# A minibinder against a flavobacterial prolyl isomerase

We began with a 65-residue minibinder that set two helices and their connecting loop against a peptidyl-prolyl cis-trans isomerase from Flavobacteriia. All structures and outcomes here are a model's predictions, plausible but never measured.

Target: MKNSLVLILLLVMFSCVNNKPRRPIAPKPSTTIFSYTTKELKKLNKVEDDKIKVLIENDSTRTYIKSQYGFWYTYEKQVNEELATPKESDVVEIKYNIKDLKDNLIYSEQELGLLTYKVDKEDFISGLQRGIKLMKTGETITFVLPSYTAFGITGDGNKIGINTSIKSTVTLLNIK

Starting binder: ELTEEEYLEIVRETGKKAMEEIEKSLKAKKKFPWPSPKLQEALQYFYVSVRLYIRYLKKEAKENQ

A model of the two together, with the target as the first chain:
Amino acid sequence: MKNSLVLILLLVMFSCVNNKPRRPIAPKPSTTIFSYTTKELKKLNKVEDDKIKVLIENDSTRTYIKSQYGFWYTYEKQVNEELATPKESDVVEIKYNIKDLKDNLIYSEQELGLLTYKVDKEDFISGLQRGIKLMKTGETITFVLPSYTAFGITGDGNKIGINTSIKSTVTLLNIK
Amino acid sequence: ELTEEEYLEIVRETGKKAMEEIEKSLKAKKKFPWPSPKLQEALQYFYVSVRLYIRYLKKEAKENQ
């Protein structure tokens, strides 16, 4: 009994040697938790944006405008009249294609067909959802879309791969 | 600098958001043959959160050499 008691006391003393107080992990607010992923995402997007910027600056045949929505655009046909542009809930008709950054056709206007689209009420290509709101009826605009304004991490499951930048030439036919 | 538990909490929360957007997509009327912009965004945040955790694991492995 005396030797067993001493052994028990020694075991208790070894347990005490690792007795650091455990600090509780404070939960972070949901907005703070996204800040780290947002910073990394912005870094990746900047790399893609810089590659597009170089390609656009080397295109002597067109003048591109940088939008506040993450894409560039250039007018193929501009309407100079002060006409309305599409607003939320407007139904528009467009025709459009999808090309790579070297202007090779991926999807033709014929393949994609005439699109009827309800502004801000239907999911589409996110960059074009924003870009269509810049257009007057009768205009044709070529958009240069970084992947995060196009088909993103998924691609389209067909001809457009993961994290692929695209061009799209869009004609706004009417606002219903 | 985040702890491992904090990196995994980010992965869990972005994964939860991705699952919510998947469930919405299963209920949605399909007009276009690609994922919605919201589902694509949720998947992107989940992907990046996993990349951050992998970067943390690589850093820890080097420090334990």

Both binder helices lay along the target's helical stretch from Ile33 to Leu41, with the second also reaching Ile153. The loop met the target around Glu122, Phe124 and Phe151. Each mutant was made from the working design, the best so far, and compared with it.

## 1. P35F and S49L

Binder Pro35 rested on target Thr154, while Ser49 only grazed target Thr37. For this pair, the model expected binding to fall sharply. It could not place the mutant reliably, so no new contacts could be read. Losing proline's rigidity or crowding the helix might each have been responsible.

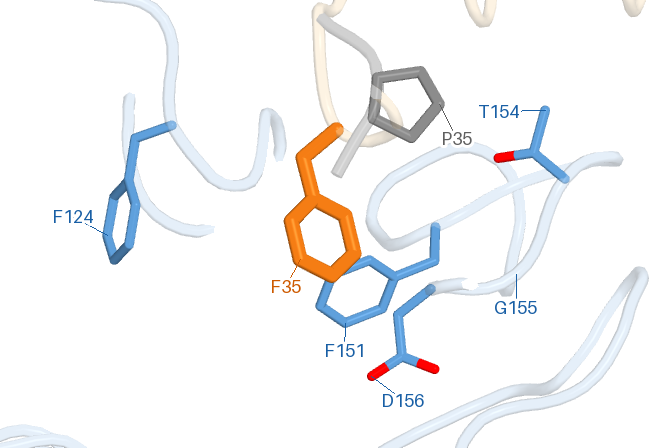
P35F laid onto the earlier pose near target Phe124, Phe151 and Thr154, with the old side chain gray, the new one orange and target residues blue. In every panel, a dashed line is a polar contact in that particular model; a bond that most other predictions lack is treated as absent in the text.

## 2. L2Y and I10Y

Binder Leu2 touched target Tyr36, and Ile10 touched Ile33. With both tyrosines introduced, predicted affinity dropped steeply. Tyr2 moved to target Thr32 and Ile33, while Tyr10 met Ser30 and Ile33 and hydrogen-bonded to Thr37. Binder Leu52 lost target Glu40. The larger rings may have disturbed how the helices sat, despite the added contacts.

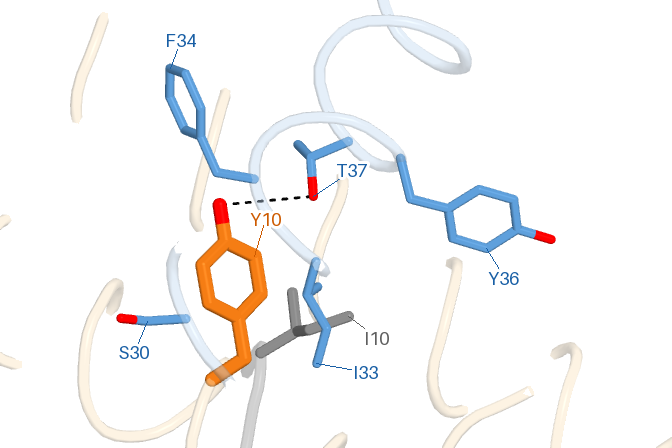
I10Y beside target Ser30, Ile33 and Thr37.

## 3. W34I

Binder Trp34 nestled among target Phe124, Ile125, Phe151 and Asp156. Given isoleucine there, the binder was predicted to bind about as strongly. Ile34 retained only target Ile125 and Phe151, hydrophobic contacts that apparently sufficed at this stage.

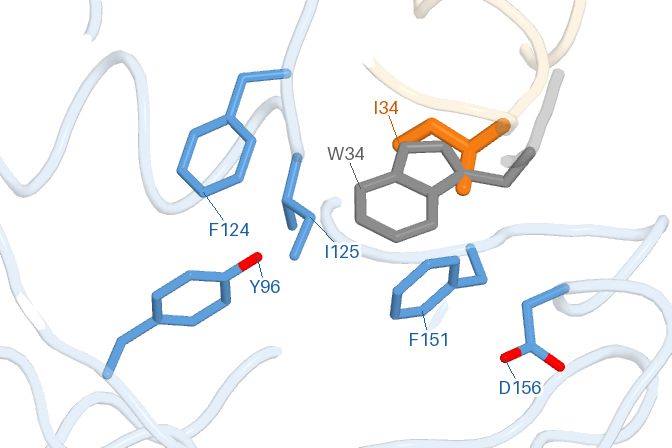
W34I among target Phe124, Ile125, Phe151 and Asp156.

## 4. E5G and F32Y

Binder Glu5 had no lasting partner, while Phe32 lay against target Leu115, Asp123 and Phe124. When it came to these swaps, modelled binding stayed about where it was. Gly5 remained uninvolved, and Tyr32 kept target Leu115 and Asp123 but lost Phe124.

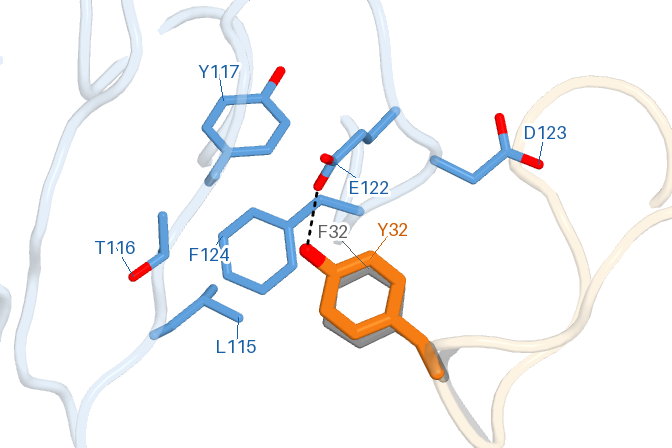
F32Y beside target Leu115, Asp123 and Phe124.

## 5. F32M

Next, binder Phe32, on that same patch, became methionine. Predicted binding was roughly equal to the working design's. Met32 held only target Phe124, so a flexible hydrophobic chain seemed an adequate substitute in this background.

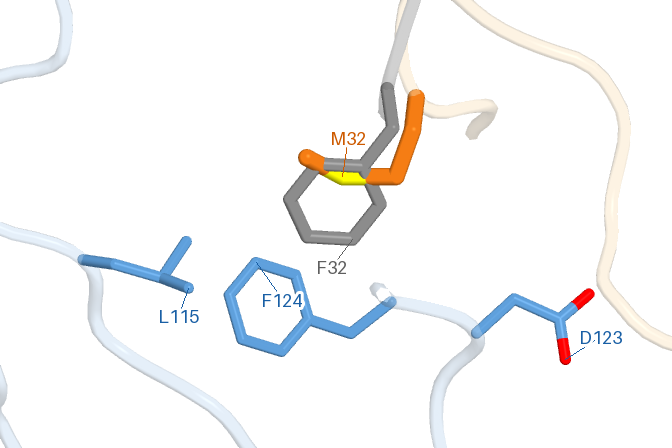
F32M near target Leu115, Asp123 and Phe124.

## 6. Y45L

Binder Tyr45 covered target Phe34, Thr37 and Leu41. For Y45L, the model expected binding to hold. Leu45 reached only target Leu41, suggesting that the ring had contributed little.

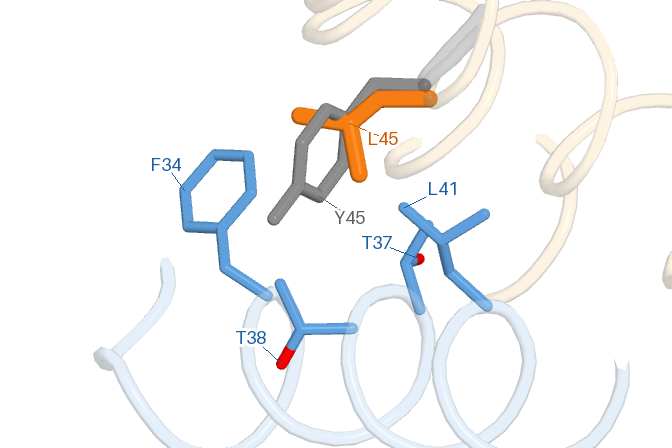
Y45L facing target Phe34, Thr37 and Leu41.

## 7. Q44R

Binder Gln44 lay against target Leu41 and Ile153. With arginine introduced, predicted affinity rose, and this mutant became the working design. Arg44 kept target Leu41, gave up Ile153 and hydrogen-bonded to Asn45. Its long chain probably suited a hydrophobic surface with a polar partner beyond it. Elsewhere, binder Trp34 gained a hydrogen bond to the backbone of target Phe124.

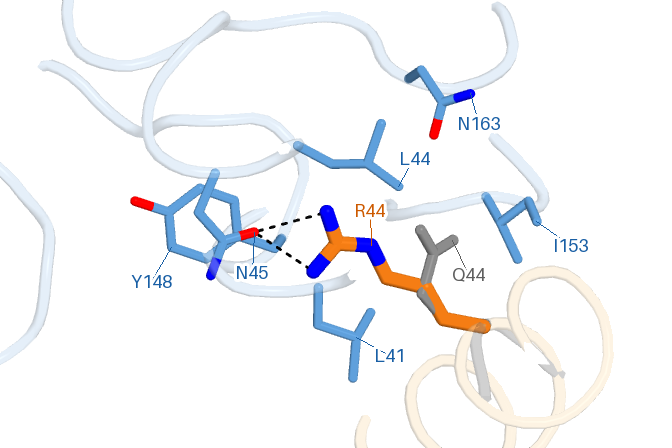
Q44R near target Leu41, Asn45 and Ile153.

## 8. K31M and L52I

Binder Lys31 formed a salt bridge with target Glu122 and a hydrogen bond to the Thr116 backbone. Leu52 touched target Tyr36 and Glu40. Carrying both swaps, the binder was expected to bind far less strongly. Met31 found no stable partner, the pose shifted, and binder Phe32 left target Leu115 and Asp123. Ile52 kept its neighbors and added target Thr37, making the lost lysine the likelier, though unproven, cause.

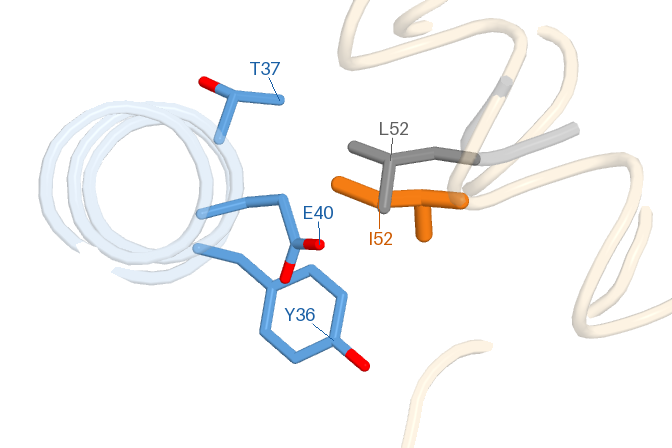
L52I beside target Tyr36, Thr37 and Glu40.

## 9. L43Y and L52V

Binder Leu43 just brushed target Ile153 and Thr154, while Leu52 sat on Tyr36 and Glu40. Here, modelled binding got much worse. Tyr43 settled against target Ile153 and Thr154, Val52 lost Tyr36, and binder Trp34 let go of target Phe124. Either the added bulk or the shorter branch could have unsettled the fit.

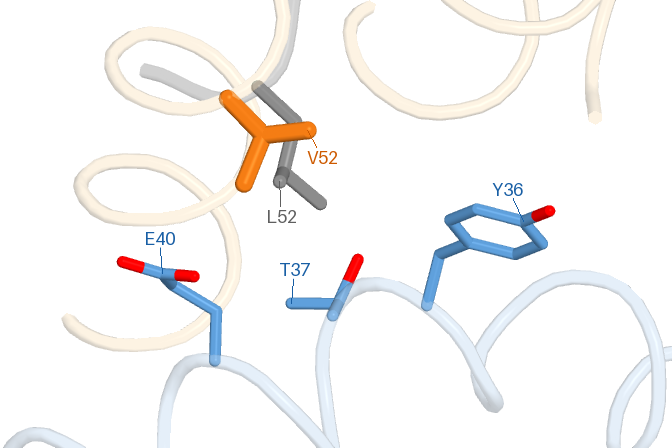
L52V facing target Tyr36, Thr37 and Glu40.

## 10. W34F

Binder Trp34 now both filled its hydrophobic site and bonded to the target's Phe124 backbone. With phenylalanine there, predicted binding was weaker than the working design's. The new ring kept target Phe124, Ile125 and Phe151 but lost Asp156 and the hydrogen bond, having no indole NH to donate. That could explain the contrast with W34I, made before this bond appeared.

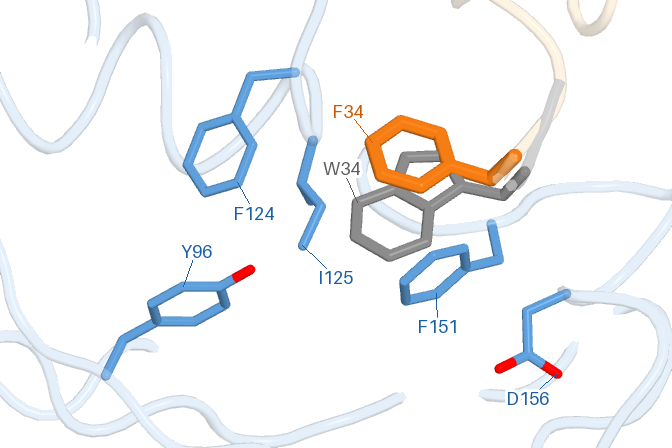
W34F among target Phe124, Ile125, Phe151 and Asp156.

## 11. F32Y

Binder Phe32, still on target Leu115, Asp123 and Phe124, again became tyrosine, now alone and with Arg44 present. For this swap, the model expected binding to fall. Tyr32 kept only target Leu115, while binder Trp34 and Gln40 lost their hydrogen bonds to the target backbone. Tyrosine had been tolerated alongside E5G, so the loop may have become less forgiving since Q44R.

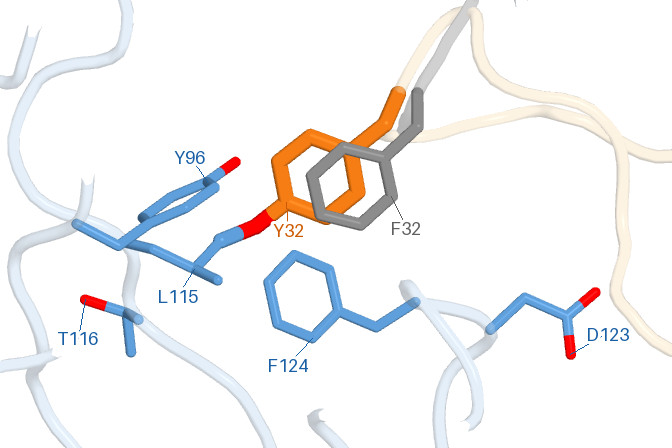
F32Y near target Leu115, Asp123 and Phe124.

## 12. P37S and Y45F

Binder Pro37 touched target Asp123 and Ser126, and Tyr45 now touched Thr37 and Leu41. With these swaps introduced, predicted affinity held roughly steady. Ser37 hydrogen-bonded to target Asp123 through both backbone and side chain, perhaps offsetting the lost packing. Phe45 kept the tyrosine's contacts.

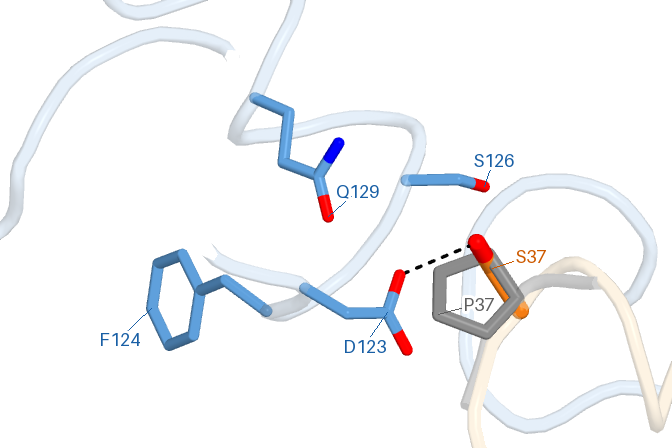
P37S beside target Asp123 and Ser126.

## 13. F32R

Binder Phe32 next brought a charge to target Leu115, Asp123 and Phe124 by becoming arginine. So edited, the binder was predicted to bind less strongly. Arg32 merely skimmed the patch, and binder Lys31 and Trp34 lost their bonds to the target backbone. A hydrophobic side chain here probably helped position both neighbors.

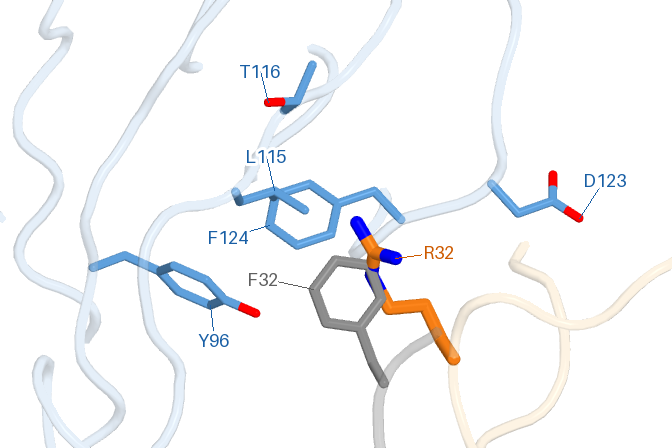
F32R near target Leu115, Thr116, Asp123 and Phe124.

## 14. T14E and Y45R

Binder Thr14 by now only grazed target Phe34, while Tyr45 lay on Thr37 and Leu41. When it came to this pair, modelled binding got better, and both swaps entered the working design. Glu14 lay against target Phe34 and Thr37, hydrogen-bonding to the latter. Arg45 kept the old packing and bonded to target Thr38 and the Phe34 backbone. Long polar chains seemed to suit this threonine-rich face, though neither swap was tried alone.

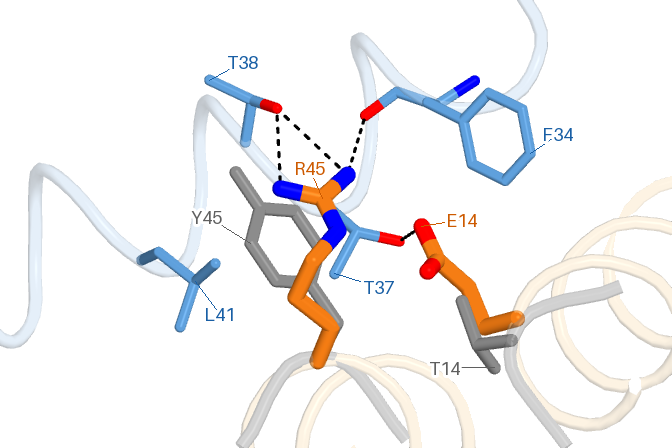
Y45R and T14E against target Phe34, Thr37, Thr38 and Leu41.

## 15. L2N and K31A

Binder Leu2 touched target Tyr36, and Lys31 still held Glu122 and the Thr116 backbone. Predicted binding for this mutant was far below the working design's. Asn2 stayed on target Tyr36, but Ala31 made no lasting contact, and binder Phe32 and Trp34 lost some of their hold. Suspicion again fell on losing the lysine, although it was never changed alone.

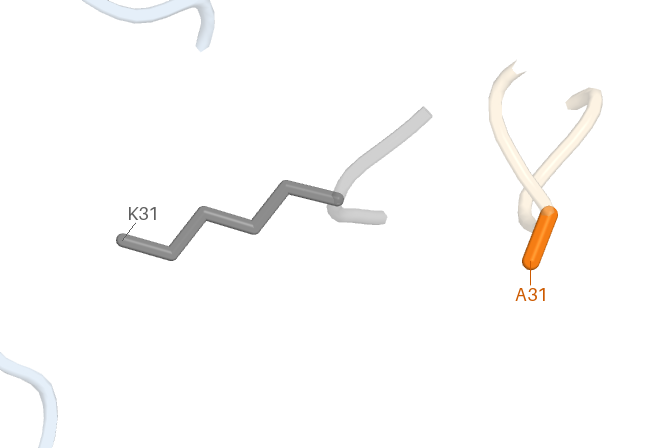
K31A, with the old binder laid onto the new pose and no target residue near enough to draw.

## 16. E14I

Binder Glu14 touched target Phe34 and hydrogen-bonded to Thr37. For E14I, the model expected binding to fall sharply. Ile14 retained only packing against target Thr37, whose hydrogen bond passed to binder Arg45, and binder Trp34 lost its bond to target Phe124. Since threonine had served earlier, the glutamate may have mattered especially as a counterweight to Arg45's charge.

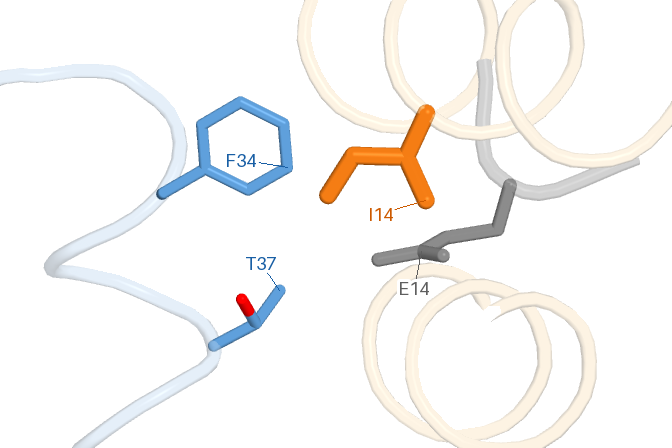
E14I beside target Phe34 and Thr37.

## What this target wanted

The best design carried Q44R, T14E and Y45R. Its interface was confidently modelled, and its predicted binding far exceeded the start's.

Final binder: ELTEEEYLEIVREEGKKAMEEIEKSLKAKKKFPWPSPKLQEALRRFYVSVRLYIRYLKKEAKENQ

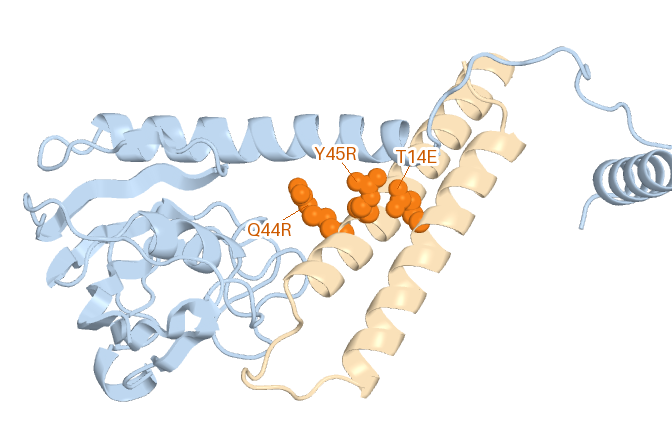
The final complex, with the target pale blue, the binder pale orange and the side chains changed from the start as orange spheres.

Along the target's helical stretch, the predictions favored long side chains that both packed and hydrogen-bonded: binder Arg44 reaching target Asn45, and binder Glu14 with Arg45 engaging target Thr37, Thr38 and the Phe34 backbone. In the binder's loop, they favored Lys31 for target Glu122 and Thr116, a hydrophobic Phe32 against Leu115 and Phe124, and Trp34 to cover Ile125 and Phe151 while bonding to the Phe124 backbone.

In the improved binder, the predictions argued against polar groups at 32, phenylalanine at 34 and isoleucine at 14. More tentatively, since these swaps came in pairs, they discouraged removing Lys31, replacing Leu52 with a beta-branched residue, or adding aromatic bulk at binder positions 2, 10, 35 and 43.